# Tuning an antibody Fv against a PerC family regulator

Our target was a PerC family transcriptional regulator from Enterobacteriaceae. The site lay near its N-terminus, where a short loop joined two helices and presented a mix of prolines, aromatic rings and polar side chains.

The target sequence: MSLVAEILEYIKTSPGSSAAAICDAFPQYPRPAVQRAAYRLYDAGYTTRSGEKNKFLYTFNESRIESDVKPLQETRHAKALITQAGELEQKGLYLRAATVWAEAFDASQSITEREQCLRRKRKCLTWGARAKSSERIYETSGRFVG

The starting antibody Fv: VH: QVQLQESGPGLVKPSETLSLTCTVSGFSISNYAWHWVRQAPGKGLEWLGVINSGGNSNYNTPFTSRLTISVDTSKNQFSLKLSSVTAADTAVYYCARGEGGALDHWGQGTLVTVSS VL: EIVLTQSPDFQSVTPKEKVTITCRASQSVDNYLHWYQQKPDQSPKLLIKHASELQSGIPSRFSGSGSGTDFTLTINSLEAEDAATYYCQQGYYPHATFGQGTKLEIK

Modelled complex:
Amino acid sequence: MSLVAEILEYIKTSPGSSAAAICDAFPQYPRPAVQRAAYRLYDAGYTTRSGEKNKFLYTFNESRIESDVKPLQETRHAKALITQAGELEQKGLYLRAATVWAEAFDASQSITEREQCLRRKRKCLTWGARAKSSERIYETSGRFVG
Amino acid sequence: QVQLQESGPGLVKPSETLSLTCTVSGFSISNYAWHWVRQAPGKGLEWLGVINSGGNSNYNTPFTSRLTISVDTSKNQFSLKLSSVTAADTAVYYCARGEGGALDHWGQGTLVTVSS
Amino acid sequence: EIVLTQSPDFQSVTPKEKVTITCRASQSVDNYLHWYQQKPDQSPKLLIKHASELQSGIPSRFSGSGSGTDFTLTINSLEAEDAATYYCQQGYYPHATFGQGTKLEIK
Repeated sequence: MSLVAEILEYIKTSPGSSAAAICDAFPQYPRPAVQRAAYRLYDAGYTTRSGEKNKFLYTFNESRIESDVKPLQETRHAKALITQAGELEQKGLYLRAATVWAEAFDASQSITEREQCLRRKRKCLTWGARAKSSERIYETSGRFVG
Repeated sequence: QVQLQESGPGLVKPSETLSLTCTVSGFSISNYAWHWVRQAPGKGLEWLGVINSGGNSNYNTPFTSRLTISVDTSKNQFSLKLSSVTAADTAVYYCARGEGGALDHWGQGTLVTVSS
Repeated sequence: EIVLTQSPDFQSVTPKEKVTITCRASQSVDNYLHWYQQKPDQSPKLLIKHASELQSGIPSRFSGSGSGTDFTLTINSLEAEDAATYYCQQGYYPHATFGQGTKLEIK
């Protein structure tokens, strides 16, 4: 079971946990790794948080889980979007890939899959920023019309 | 103000169980980690283990077979049991509050002597 | 397991001088390194958190620096009451590791 999934289960049974308290429950991991995983759960919508910076309390988001339960047909849709985003990455079309990763995130029902979509989106945005001049030159000067 | 106070027998016979309680006053034990640290006479600090308010505990490797740390939230206390003690377990025992990996409040310590 | 090695083990120091104590970690602990002072027959006292954050009530002559594997505690203009044993401790993992201690004595 992934660290992210284990932390979510911990938060379900210990609502209102601070990142520090969560770190203490997972002693085999360094504190930054657990803090990052707790934030990713919040960013993916599986938890909510309250309070101020460095004192956030995390609570399981029962509304998000219930509202995100999707039919099997929509689960296949999320997997298709993941495949499409990967193909766009292979072609070097990073900004378009980032858009499709965001769509895959919204369609996904899996914590691990949603985390993957966010991580890939962020990497694509970084790579797309680096390639911005080259991408424009490629599309302007050499892309076939057709 | 936060205060921690160790209590328990100061003399324990070899092979028996050392049992200590830390009473926390002025603060709830929720949302913090609670540590036990010991110091043999003339020696340095040795970390024994930690427990959070949810009952998750972690022990220093040499003590995993002998050490139990527990929490009683209704009494605002946490405790230590160290079984099968020898003279090598003679030390001052401290309880401490952990916040973000630092031990920011300490009890005054209690000497436990293991002797026949 | 993270091993913390302090240097020196012992130091005899003249009042008003600058004192430097080092702590070396066997692997990176980022800035999760804390310093404690322990006077004879007393509990340890947290001086500095996260390598450089001076705790409330601690005199400004104490300071800390470093990150990763190499850390330094500095006492500017040593006072007589600073005679004590000093420990570093890593909080990078929830399980703590302490250095072996540095004893300061007044000449």

VH and VL mark the binder's residues, numbered sequentially along each chain and not by an antibody scheme. Every structure and every verdict on binding here came from computation, not from experiment. A script chose the replacements, and each mutant was made from and compared with the working design, the best one up to that point.

## VH Asn56Asp and VL Gly91Thr

We began with an acid in CDR-H2 and a branched side chain in CDR-L3. The starting design had no reliable pose, so the old residues had no assignable partners. The calculation disfavored this mutant, which could not be placed with confidence either.

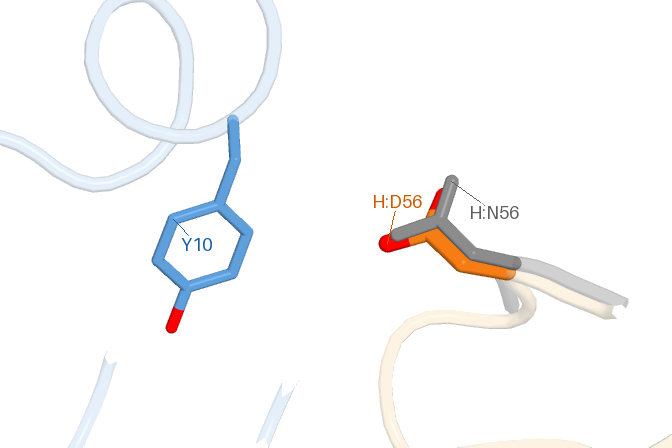
VH Asn56Asp near target Tyr10, with the old binder laid onto the new pose, the old side chain gray, the new one orange and the target blue. Here and below, any dashes link polar atoms that lie close in one sampled model; the text counts only contacts that most of the models share.

## VH Asn58Asp and VL Pro94Lys

This pair put a negative charge in CDR-H2 and a positive one in CDR-L3, again at positions with unknown contacts. The predicted effect was negative, and no dependable pose emerged to explain it.

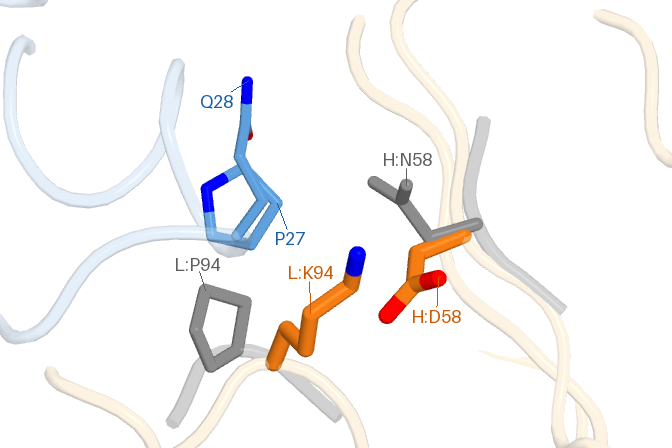
VL Pro94Lys and VH Asn58Asp near target Pro27 and Gln28, with the old binder overlaid on the new pose.

## VL Tyr92Met and VL Pro94Arg

Here two ring-bearing CDR-L3 residues, neither with known partners, gave way to long, flexible ones. The mutant was disfavored by the calculation, and its placement stayed uncertain.

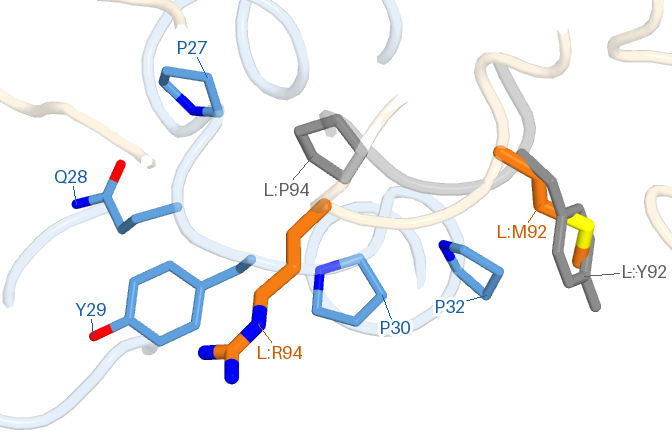
VL Pro94Arg and Tyr92Met near target Pro27 to Pro30 and Pro32, with the old binder overlaid.

## VL Tyr32Asn and VL Tyr92Asp

Tyrosines in CDR-L1 and CDR-L3, their contacts undefined, became shorter polar residues. The predicted effect was negative. Aromatic surface had been lost, but without a trustworthy pose we could not tell whether that was the cause.

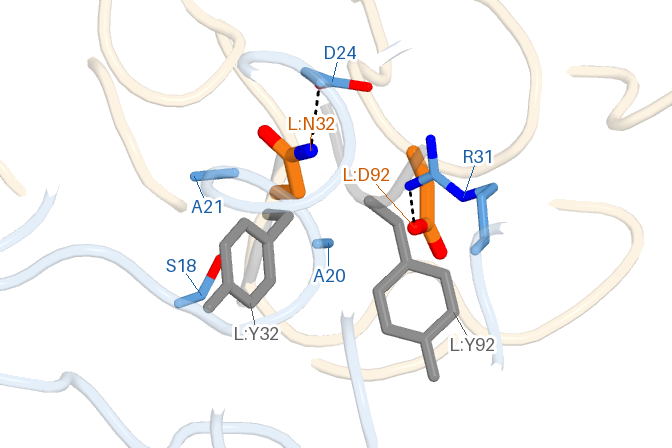
VL Tyr92Asp and Tyr32Asn near target Ala20, Asp24 and Arg31, with the old binder overlaid.

## VH Gly101Ile and VL Tyr92Phe

Still on the unplaced starting design, CDR-H3 gained hydrophobic bulk while VL Tyr92 lost its hydroxyl. The calculation disfavored the pair and offered no firm contacts to interpret.

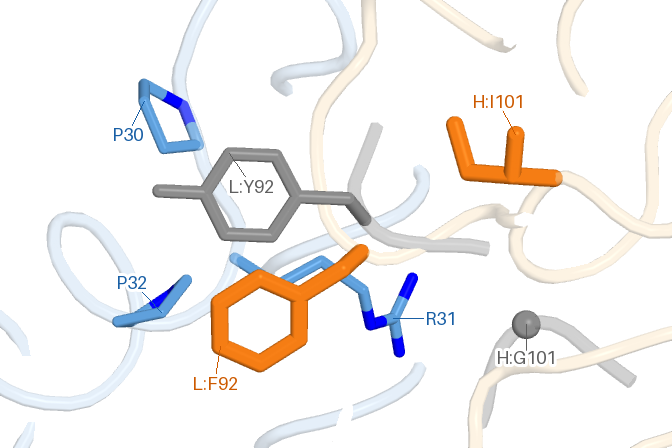
VL Tyr92Phe and VH Gly101Ile with target Pro30, Arg31 and Pro32.

## VH Gly100Arg and VH Gly101Leu

Two adjacent CDR-H3 glycines with no established partners received large side chains. The predicted effect was negative. Glycine permits backbone shapes that other residues resist, though the uncertain pose left that explanation a guess.

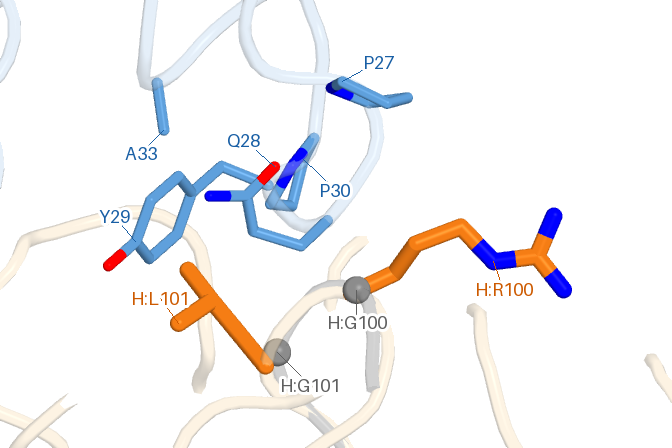
VH Gly100Arg and Gly101Leu near target Pro27 to Pro30 and Ala33, with the old binder overlaid.

## VH Gly100Pro and VL Pro94Gly

This mutant added a rigid proline to CDR-H3 and removed one from CDR-L3, with no prior contacts to go on. It was disfavored by the calculation. Its pose remained unresolved, and the starting sequence was still our working design.

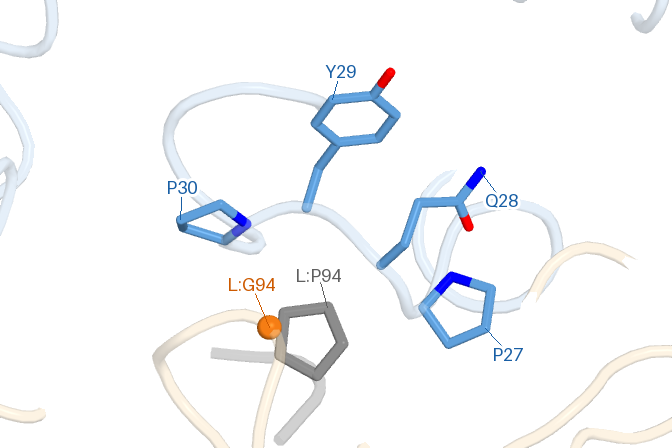
VL Pro94Gly near target Pro27 to Pro30, with the old binder overlaid.

## VH Asn52Ala and VL Gly91Asp

Next, a CDR-H2 asparagine was trimmed to alanine and a CDR-L3 glycine became an acid. Neither old residue had a known partner. The predicted effect was large and positive, and this mutant became the working design.

Now we had a pose to read. VH Ala52 rested against target Ala25 and Pro27, while VL Asp91 made a salt bridge and a backbone hydrogen bond to target Arg31. A methyl group plausibly suited the small nonpolar patch, and the carboxylate complemented the arginine as neither glycine nor the earlier threonine could. Because the replacements arrived together, neither could take sole credit.

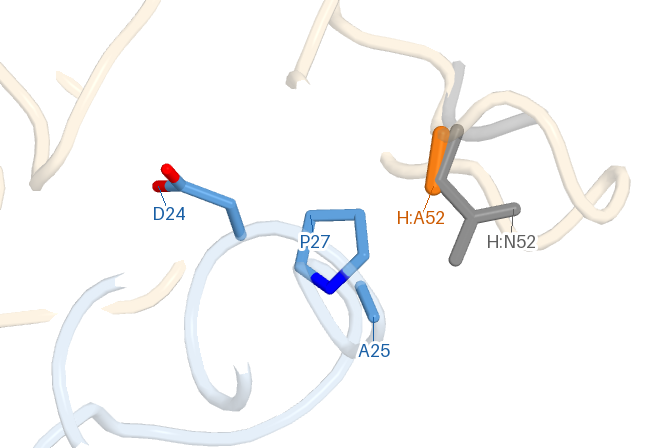
VH Asn52Ala near target Asp24, Ala25 and Pro27, with the old binder overlaid.

## VH Asn58Gln and VL Asp91Ser

VH Asn58 had hydrogen-bonded to the backbone of target Pro27 and leaned on Gln28, and VL Asp91 had paired with target Arg31. Lengthening the amide and removing the charge was disfavored by the calculation.

VH Gln58 only grazed its two neighbors, and VL Ser91 scarcely reached the arginine. VL Pro94 gained packing against target Tyr29 and Gln28, but that apparently could not repay the lost hydrogen bonds and salt bridge.

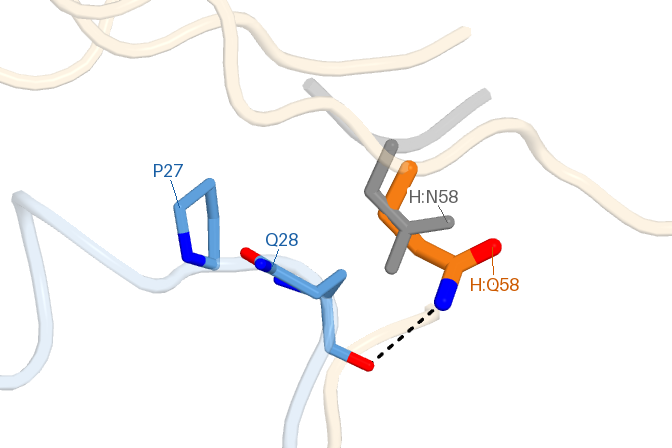
VH Asn58Gln with target Pro27 and Gln28.

## VH Asn31Gly and VL Pro94Ser

VH Asn31, in CDR-H1, had brushed target Tyr10 and Ser14, while VL Pro94 had sat against target Pro30. The calculation favored replacing them, and both changes were carried forward.

VH Gly31 made no persistent contact, and VL Ser94 only skimmed the target loop from Pro27 to Pro30. The contacts therefore did not explain the gain. Perhaps extra backbone freedom let one of the binder's loops settle more comfortably.

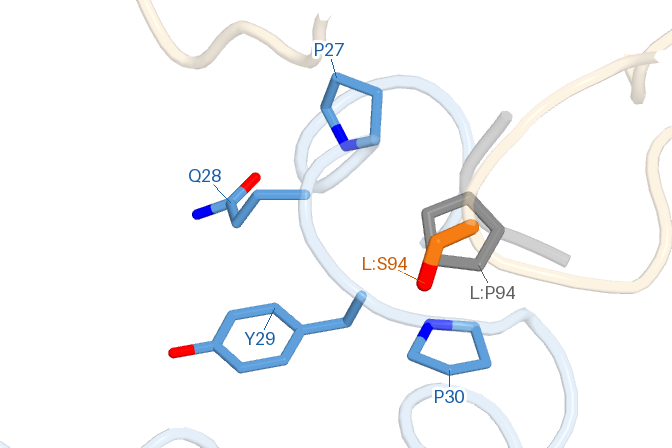
VL Pro94Ser with target Pro27, Gln28, Tyr29 and Pro30.

## VL Tyr92Arg and VL Ser94Arg

Two arginines entered CDR-L3. VL Tyr92 had lain against target Arg31 and Pro32, sharing a backbone-to-backbone hydrogen bond with Arg31, while VL Ser94 had lightly touched the loop. The predicted effect was negative.

VL Arg92 kept the hydrogen bond and the proline contact but no longer packed against target Arg31, and VL Arg94 reached target Pro30. Lost packing and added positive charge near a target arginine were both plausible costs.

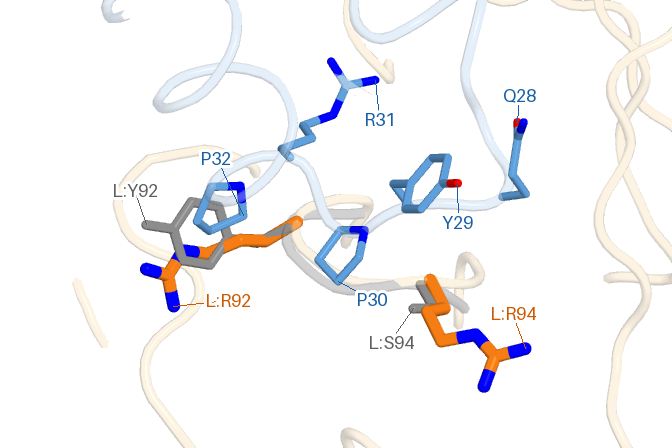
VL Tyr92Arg and Ser94Arg with target Gln28 to Pro32.

## VL Tyr92Phe and VL Ser94Val

The same positions became more hydrophobic, starting again from a tyrosine against target Arg31 and Pro32 and a serine at the edge of the loop. This mutant was disfavored by the calculation.

Yet VL Phe92 preserved the tyrosine's contacts, and VL Val94 added packing against target Tyr29 and Pro30. The contacts gave no clear reason for the decline, a reminder that touching more of the target need not improve a prediction.

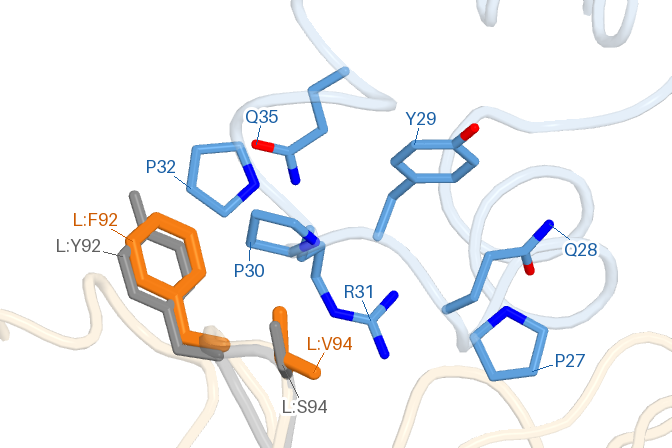
VL Tyr92Phe and Ser94Val with target Pro27 to Pro32 and Gln35.

## VH Gly54Ile and VH Leu103Ile

Isoleucine replaced a CDR-H2 glycine and a CDR-H3 leucine, neither of which had held a lasting contact with the target. The predicted effect was positive, and both replacements joined the working design.

VH Ile54 now packed against target Tyr10 and Ala25, extending the nonpolar patch beside VH Ala52. VH Ile103 still had no regular partner. That made position 54 the likelier contributor, although no mutant separated the two.

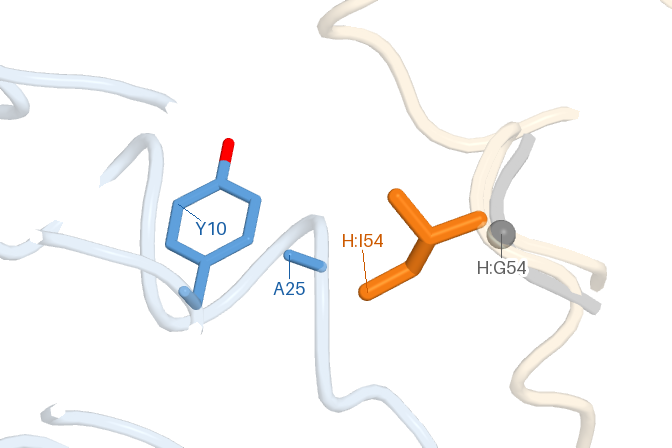
VH Gly54Ile with target Tyr10 and Ala25.

## VH Tyr32His and VL Tyr92Asn

Of these two tyrosines, VH Tyr32 in CDR-H1 had made no stable target contact, whereas VL Tyr92 had engaged target Arg31 and Pro32. The calculation disfavored the mutant.

VH His32 likewise found no steady partner. VL Asn92 retained only the packing against target Pro32, and VH Ala52 lost its contact with target Pro27. A larger side chain at VL 92 may have helped position the backbone, since tyrosine, phenylalanine and arginine all supported the hydrogen bond that asparagine lost.

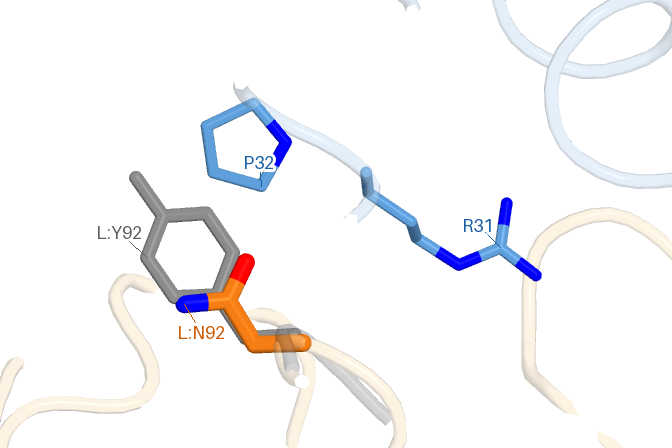
VL Tyr92Asn with target Arg31 and Pro32.

## VH Asn56Val and VH Ser57Gly

In CDR-H2, VH Asn56 had hydrogen-bonded to the backbone of target Ala25 and packed against Pro27 and Gln28, which VH Ser57 had merely brushed. The predicted effect of replacing both was strongly negative.

VH Val56 kept only target Gln28, while VH Gly57 remained marginal. The losses also spread: VH Ile54 left target Tyr10 and Ala25, and VH Asn58 lost its hydrogen bond. Valine's side chain cannot hydrogen-bond, so an anchor for the whole loop had probably gone, though the new glycine may also have loosened it.

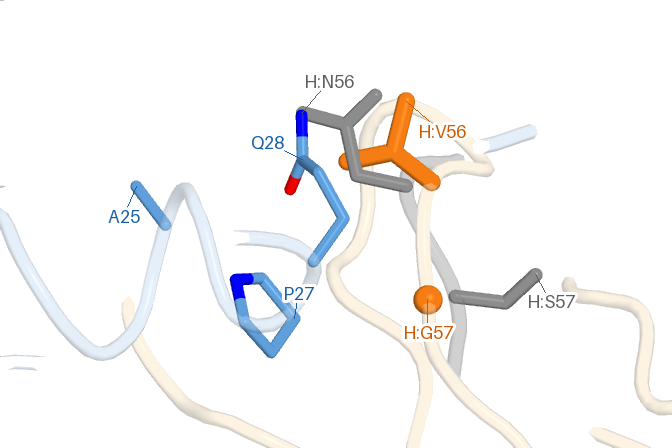
VH Asn56Val and Ser57Gly near target Ala25, Pro27 and Gln28, with the old binder overlaid.

## The resulting design and what the target wanted

The best design overall carried VH Asn31Gly, Asn52Ala, Gly54Ile and Leu103Ile with VL Gly91Asp and Pro94Ser. The calculation favored it over the start by a wide margin, and its interface was predicted with confidence.

Its sequence: VH: QVQLQESGPGLVKPSETLSLTCTVSGFSISGYAWHWVRQAPGKGLEWLGVIASIGNSNYNTPFTSRLTISVDTSKNQFSLKLSSVTAADTAVYYCARGEGGAIDHWGQGTLVTVSS VL: EIVLTQSPDFQSVTPKEKVTITCRASQSVDNYLHWYQQKPDQSPKLLIKHASELQSGIPSRFSGSGSGTDFTLTINSLEAEDAATYYCQQDYYSHATFGQGTKLEIK

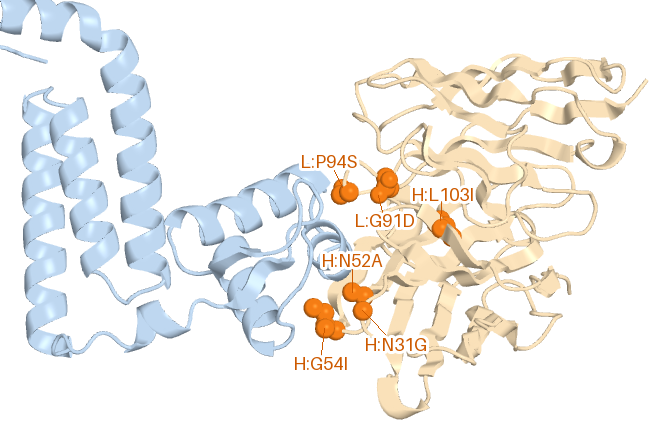
The whole final complex, with the target pale blue, the binder pale orange and the side chains that differ from the start as orange spheres.

So what did this target want? In VH, the predictions favored short amides at 56 and 58, hydrogen-bonded to the backbone of target Ala25 and Pro27. Around them, nonpolar VH Val50, Ala52 and Ile54 covered target Pro27, Ala25 and Tyr10. Target Asp24 met VH Ala33 and the backbone of VH Gly100.

In VL, the predictions favored surrounding target Arg31 with an acid at 91 and tyrosines at 32 and 92. VL Tyr32 also hydrogen-bonded to target Gln35, VL Tyr92 covered target Pro32, and a small serine at VL 94 rested against target Pro30 in the final model.

The calculation disfavored mutants that replaced VH Asn56 or Asn58, removed the VL 91 acid, gave up VL Tyr92 or added positive charge to CDR-L3. Since every mutant changed two positions, these preferences remained inferences. Taken together, the predictions favored keeping the polar anchors intact and adding nonpolar contact beside them in CDR-H2.